# Fitting a minibinder to the spore protein Tlp

The target is Tlp, a small, acid-soluble spore protein from Geobacillus thermodenitrificans: MPRPKPDDRSDNVEKLQDMVQNTIENIEKAEETMQFASPEERERIREKNRRREEAIAAMRAEIKDEAAAREHGYQ

The starting binder has 86 residues: SRKEVLKMIDKIDFKKLTEEEAEKIAKEVAEEIVKGKSINEAYEILREAYEKIVKESKKKKLSPDQVLATIDLLMHLLQYVRKAYQ

Computed backbone of the complex, before any changes:
């Protein structure tokens, strides 16, 4: 008796959460390896992680927009 | 210890989590992660903590604000662990 989940706006927030989690995990893994990396590799990792943090900020902003839309009945 | 970290995560009420509580909890959990641990061991425990936080947060349907607080918890946790080994 399976019940497929509805495809709606709550899926967007859940997808964004999953994407943020994956991005944070990648930052974490990269920082773990950075401790043993050459200075050149460390700088490459820092730059990639900087871009990852920018992506997280953008995804957080999308979630904030969704929160505001729901609070105001905004569609 | 690793076991203590996982117990602390089990106690989090994600439906009531706020940005301020997320930062406080992240600091407490990070302190337990790093206590008496090498950098490698701490980051392994941090990864397990992340997986558990996300898993537990998904057991209930969270509002966007509750999801944001959960993300704050994850980011603060990384920041505090990172700071401990600088």
């Amino acid at each position: 008796m399976p019940r497929p989940k509805p495809d709606d706006r709550s899926d967007n927030v859940e997808k964004l959460q999953d994407m943020v989690q994956n991005t944070i995990e990648n930052i974490e893994k990269a920082e773990e390896t950075m401790q043993f990396a050459s200075p050149e590799e460390r700088e490459r990792i820092r730059e990639k992680n900087r871009r990852r943090e920018e992506a997280i900020a953008a995804m957080r902003a999308e979630i904030k927009d969704e929160a505001a839309a729901r609070e105001h009945g905004y569609q | 210890s690793r076991k203590e970290v996982l117990k602390m995560i089990d106690k989090i009420d994600f439906k009531k989590l706020t940005e301020e509580e997320a930062e406080k909890i992240a600091k407490e959990v990070a302190e337990e992660i790093v206590k008496g641990k090498s950098i490698n061991e701490a980051y392994e425990i941090l990864r397990e903590a992340y997986e558990k936080i996300v898993k537990e947060s998904k057991k209930k349907k969270l509002s966007p604000d509750q999801v944001l607080a959960t993300i704050d918890l994850l980011m603060h946790l990384l920041q505090y662990v990172r700071k401990a080994y600088q």

The site on Tlp is helical, with a nonpolar patch (Val20, Ile24, Ile27, Ile56) bordered by glutamines, Arg60 and an acidic cluster (Glu28, Glu31, Glu32). The binder lays its third and fourth helices against it.

All structures and outcomes here are computed predictions, and real binding may differ. Each variant is built on the best design so far, the current lead, and compared with it.

## 1. Where does Asp65Leu with Met75Leu stand against the starting binder?

Level with it in predicted binding. Leu65 rests against target Ala67, which aspartate only grazed, and Leu75 covers target Ile24 and Ile56 as methionine did. The added nonpolar contact brings no net gain, so the starting binder stays.

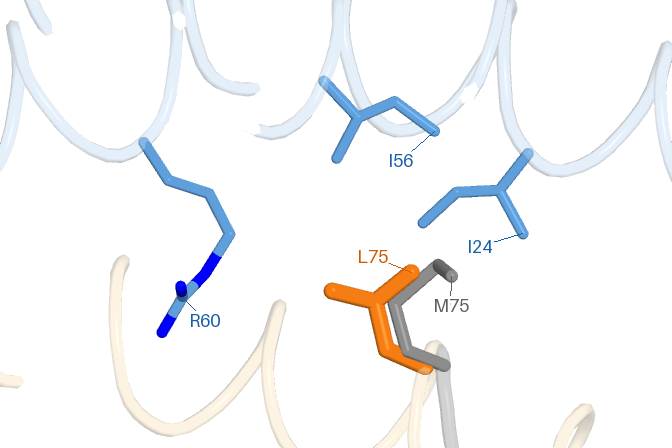
Met75Leu beside target Ile24, Ile56 and Arg60, with the old side chain gray, the new one orange and target residues blue. Each close-up shows one of several predicted models, with close polar atoms joined by dashes; the text counts only contacts that most of the models share.

## 2. Do Asn40Pro and Leu74Glu improve the fit?

Yes, predicted binding improves, and this becomes the current lead. Glu74 keeps leucine's contact with target Ile24 and adds a hydrogen bond to Gln21, while position 40 shifts from target Phe36 to Gln35. A polar partner for the glutamine plausibly helps, though either replacement could be responsible.

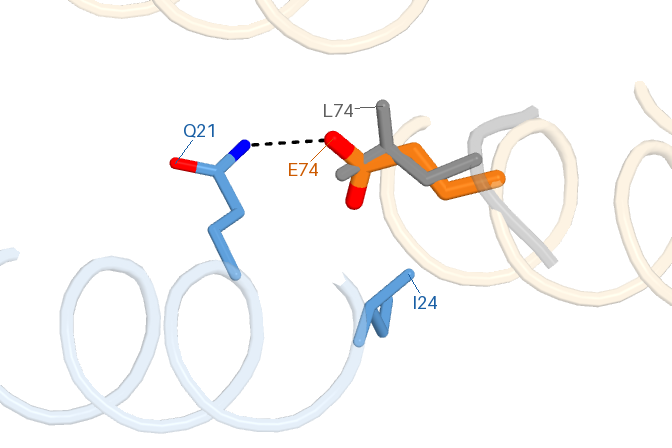
Leu74Glu with target Gln21 and Ile24.

## 3. Would Val54Arg and Met75Glu be worth keeping?

Not especially; modelled binding barely changes, and the lead stands. Valine simply touched target Gln21, whereas Arg54 hydrogen-bonds to Gln21, Asn22 and the Asp18 backbone and pairs with Glu25. Glu75 trades contact with target Glu53 and Ile56 for a salt bridge to Arg60. Lost contacts, including binder Arg47's bridge to target Glu28, may offset the gains.

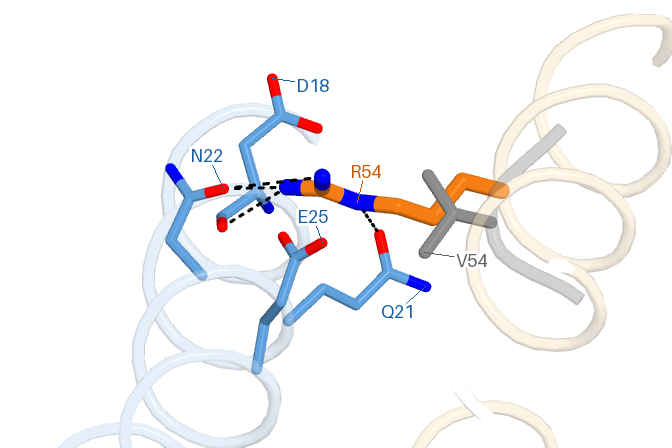
Val54Arg with target Asp18, Gln21, Asn22 and Glu25.

## 4. Are Arg47Asn, Tyr50Met and Met75Arg deleterious?

No, together they are predicted to be neutral, and none is kept. Asn47 gives up salt bridges to target Glu28 and Glu32, Met50 retains target Ile24 but loses Glu28, and Arg75 brings a like charge near target Arg60. The contacts do not explain why this costs so little.

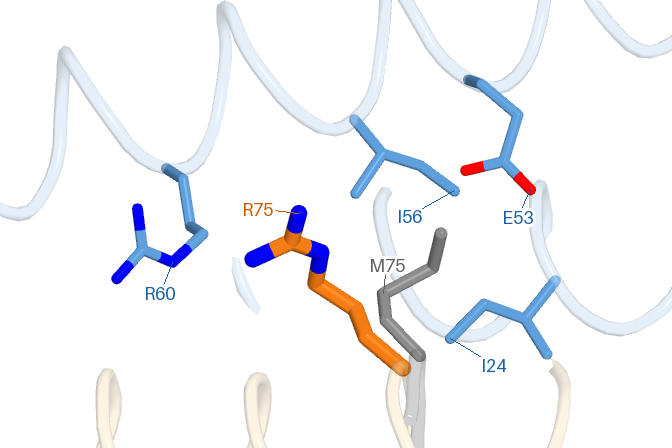
Met75Arg with target Ile24, Glu53, Ile56 and Arg60.

## 5. Do Glu19Gln and Tyr43His leave affinity unchanged?

No, predicted affinity increases, and both are carried forward. Like tyrosine, His43 lies against the target's acidic cluster, but its hydrogen bonding moves from Glu31 to the side chain and backbone of Glu28. Gln19, on the binder's second helix, loses a salt bridge to target Arg60. The smaller ring seems the likelier contributor, although the pairing leaves that open.

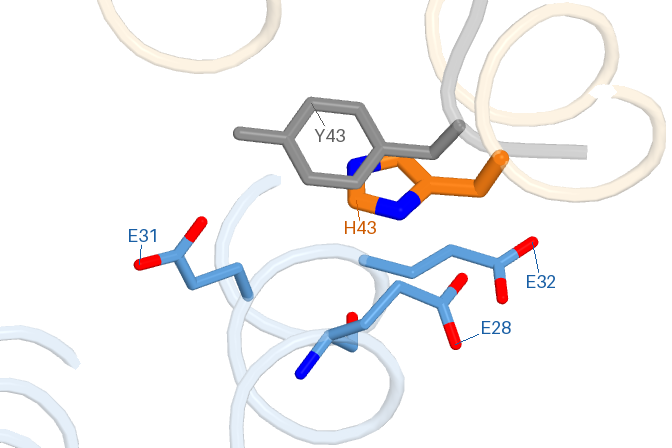
Tyr43His with target Glu28, Glu31 and Glu32.

## 6. What is the effect of Leu46Lys and Arg82Asn?

Neutral, by prediction, so neither stays. Lys46 turns a simple contact with target Glu28 into a salt bridge. Asn82 hydrogen-bonds to that same glutamate, giving up arginine's bridges to target Glu31 and Glu53. Binder His43 loses its hydrogen bonds, suggesting that these side chains compete for Glu28.

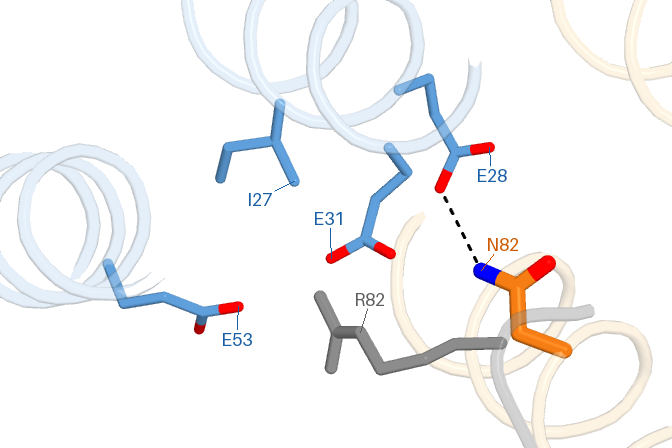
Arg82Asn with target Ile27, Glu28, Glu31 and Glu53.

## 7. Where does His43Tyr with Val54Arg stand against the current lead?

Behind it in predicted binding, so it is dropped. Tyr43 again hydrogen-bonds to target Glu31 instead of Glu28, and binder Arg47 loses its Glu28 salt bridge. Arg54 adds hydrogen bonds to target Gln21 and Asn22, apparently too little to compensate.

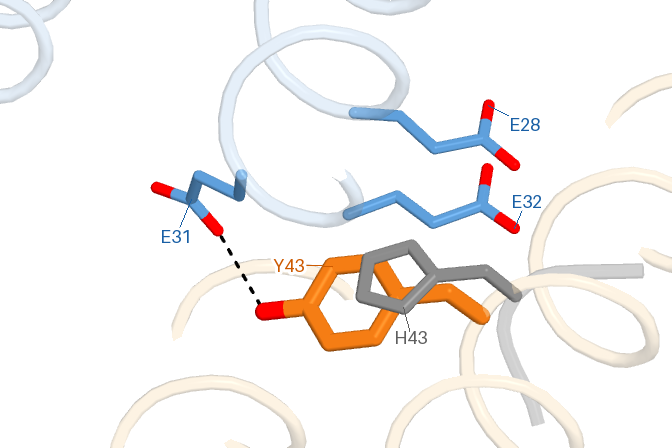
His43Tyr with target Glu28, Glu31 and Glu32.

## 8. Do Val67Lys and Arg82Lys improve complementarity?

No, computed binding is about the same, and the lead holds. Lys67 keeps valine's contacts with target Val13 and Gln17, adding a salt bridge to Glu14 and a hydrogen bond to Gln17. Lys82 still pairs with target Glu31 but loses Glu53. These changes may cancel, or each may matter little.

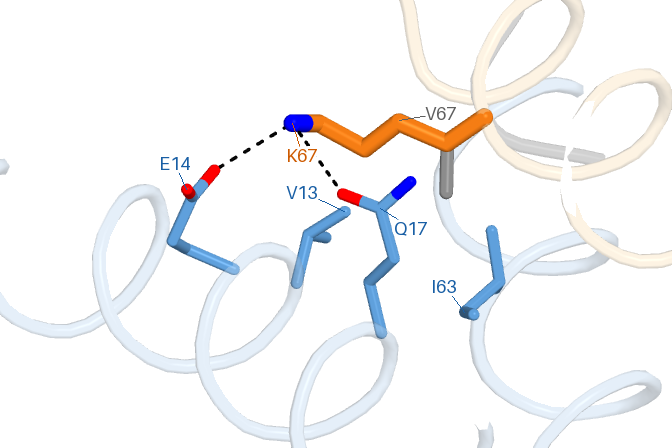
Val67Lys with target Val13, Glu14, Gln17 and Ile63.

## 9. Would Ile39Lys, His43Tyr and Val67Thr be worth adopting?

No, predicted binding declines sharply. Lys39 exchanges isoleucine's contact with target Gln35 for a hydrogen bond to the Glu31 backbone, and Tyr43 forfeits the hydrogen bonds to target Glu28. Thr67 touches the same residues as valine, so the trouble probably lies around the acidic cluster.

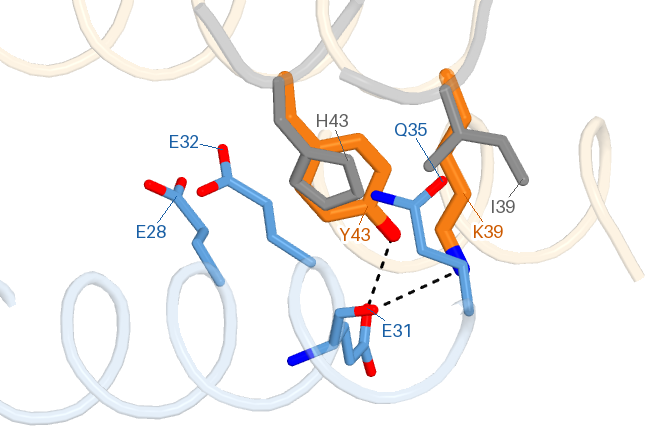
His43Tyr and Ile39Lys with target Glu28, Glu31, Glu32 and Gln35.

## 10. Do Val54Arg, Met75Glu and Leu77Ile harm binding?

No, they offer a slight predicted advantage and join the current lead. Arg54 adds hydrogen bonds to target Gln21 and Asn22. Glu75 leaves target Ile56, keeps Ile24 and pairs with Arg60. Position 77 has no consistent target contact before or after. The first two replacements were neutral in variant 3, so the small gain may depend on Ile77 or on the changes adopted since.

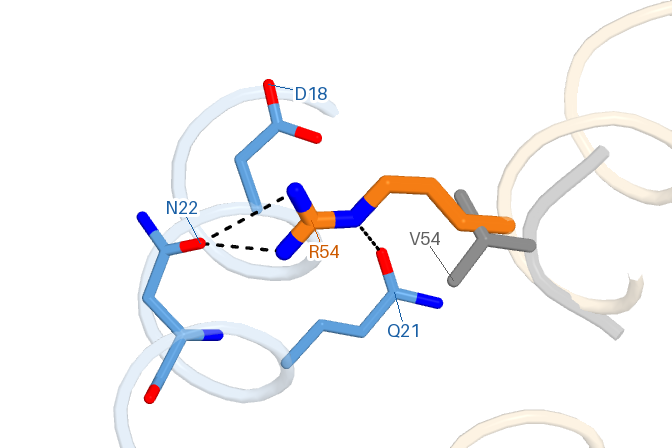
Val54Arg with target Asp18, Gln21 and Asn22.

## 11. Do His43Leu, Arg54Val and Glu74Gly leave affinity unchanged?

No, predicted affinity drops steeply, and the variant is discarded. Leu43 loses the hydrogen bonds to target Glu28, Val54 those to target Gln21 and Asn22, and Gly74 the bond to target Gln21. Binder Arg47 also loses its salt bridges. Stripping this polar network is a likely cause, and glycine may also destabilize the fourth helix.

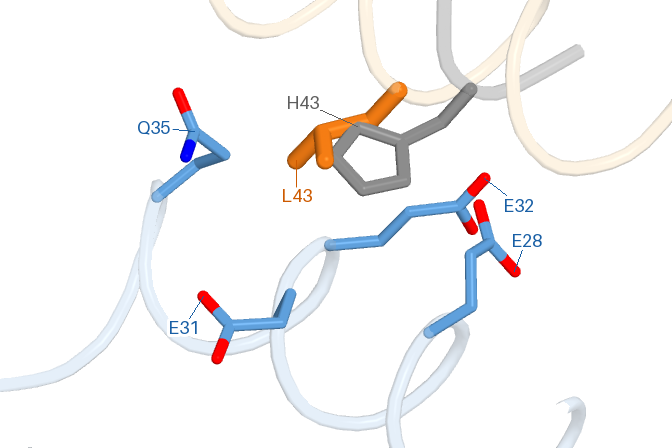
His43Leu with target Glu28, Glu31, Glu32 and Gln35.

## 12. What is the effect of Pro40His, Arg47Tyr and Val67Tyr?

Negative, by a large predicted margin, so none is kept. In the lead, Pro40 touches target Gln35, Arg47 bridges target Glu28 and Glu32, and Val67 meets target Val13 and Gln17. The variant cannot be placed reliably on Tlp, so lost charge and added bulk are only possible explanations.

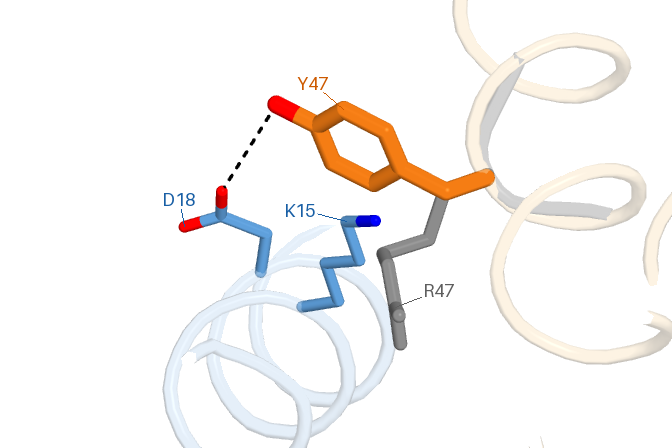
Arg47Tyr with target Lys15 and Asp18, the old binder overlaid on the new pose.

## 13. Where does His43Tyr with Leu78Trp stand against the current lead?

Far behind in modelled binding, and the lead stays. Trp78 extends leucine's contacts with target Ile27 and Glu28 to Glu31, while Tyr43 makes no hydrogen bond to the target. Binder Ile39 and Pro40 both lose target Gln35. The larger rings may crowd this end of the interface.

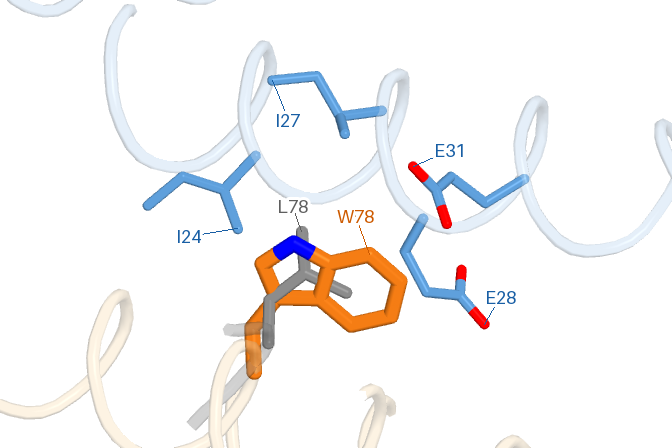
Leu78Trp with target Ile24, Ile27, Glu28 and Glu31.

## 14. Do Thr70His and Glu74Arg improve the fit?

No, predicted binding is essentially unchanged, and neither is adopted. His70 settles against target Gln17, which threonine hardly reached. Arg74 preserves the hydrogen bond to target Gln21, touches Ile24 and pairs with Glu25, though binder Arg54 loses its own Gln21 bond. Hydrogen bonding may matter more than charge at position 74.

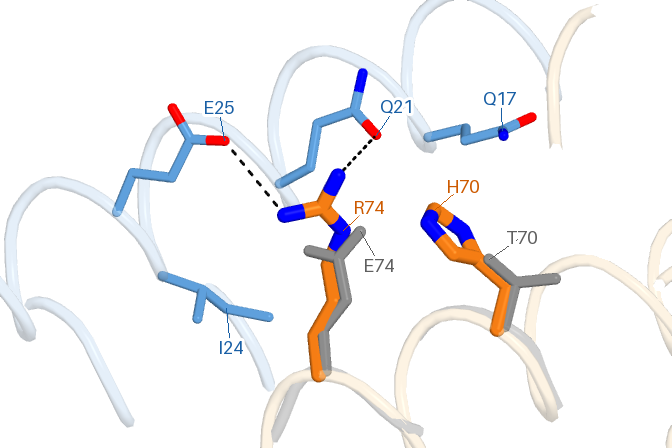
Glu74Arg and Thr70His with target Gln17, Gln21, Ile24 and Glu25.

## 15. Would Val67Thr, Glu75Trp and Arg82Asn be worth keeping?

Not especially; expected binding hardly moves, and the lead remains. Trp75 exchanges the bridge to target Arg60 for broad contact with Ile24, Ile27, Glu53 and Ile56. Asn82 touches target Glu31 without a salt bridge, and Thr67 keeps valine's partners. Extra buried surface may balance the lost charge pairs.

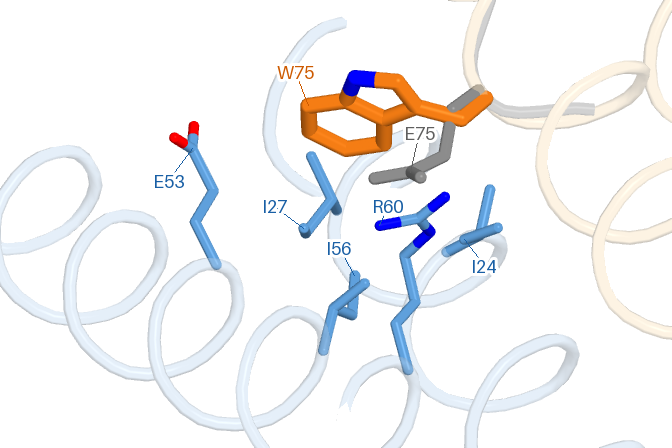
Glu75Trp with target Ile24, Ile27, Glu53, Ile56 and Arg60.

## 16. Are Tyr50Leu and Asp65Leu deleterious?

No, their computed effect is neutral, and they are left out. Leu50 keeps target Ile24 but loses Glu28, while Leu65 again gains contact with target Ala67. As with methionine earlier, covering Ile24 seems sufficient at position 50.

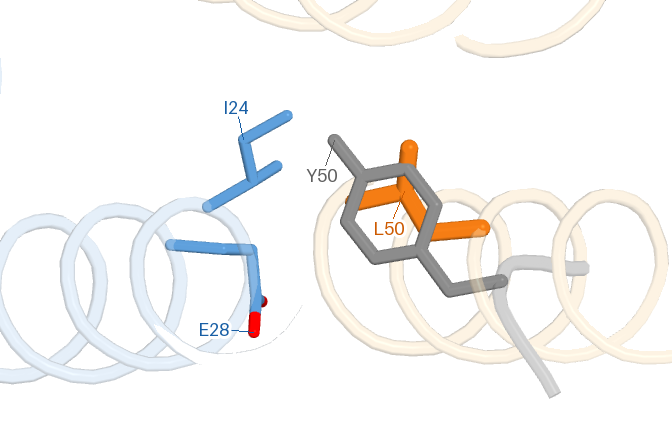
Tyr50Leu with target Ile24 and Glu28.

## What Tlp wants from a binder

The best design overall is variant 10: SRKEVLKMIDKIDFKKLTQEEAEKIAKEVAEEIVKGKSIPEAHEILREAYEKIRKESKKKKLSPDQVLATIDLEEHILQYVRKAYQ

It carries Glu19Gln, Asn40Pro, Tyr43His, Val54Arg, Leu74Glu, Met75Glu and Leu77Ile. Its predicted binding is far better than the starting binder's, with a confidently modelled interface.

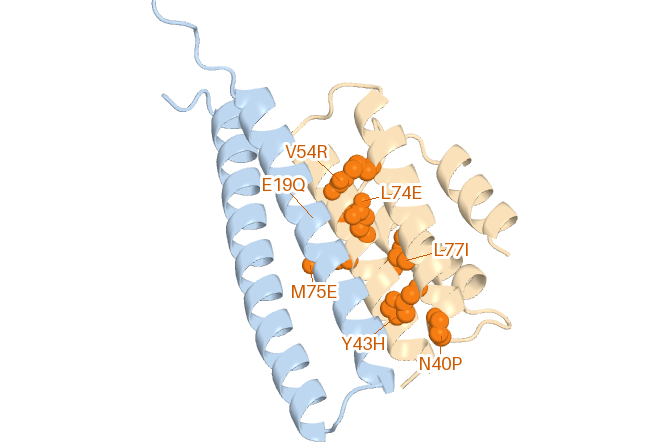
The final complex, with the target pale blue, the binder pale orange and side chains that differ from the start as orange spheres.

The predictions favor nonpolar contacts edged with well-placed polar partners. Binder Tyr50, Ile71 and Leu78 cover the nonpolar patch, while Pro64, Val67 and Leu68 extend the contact toward target Val13 and Ile63. At the acidic cluster, the favored arrangement has binder His43 hydrogen-bonding to target Glu28, with Arg47 and Arg82 supplying positive charge, though both arginines give way in neutral variants. Hydrogen-bonding side chains at binder positions 54 and 74 suit target Gln21. Acids at 72 and 75 complement target Arg60, although 75 tolerates very different side chains.

The predictions argue most consistently against replacing binder His43: every variant that does so falls behind, though always alongside other replacements. They also disfavor combinations that strip the polar network or add several bulky rings, and an extra salt bridge is no guarantee of a gain.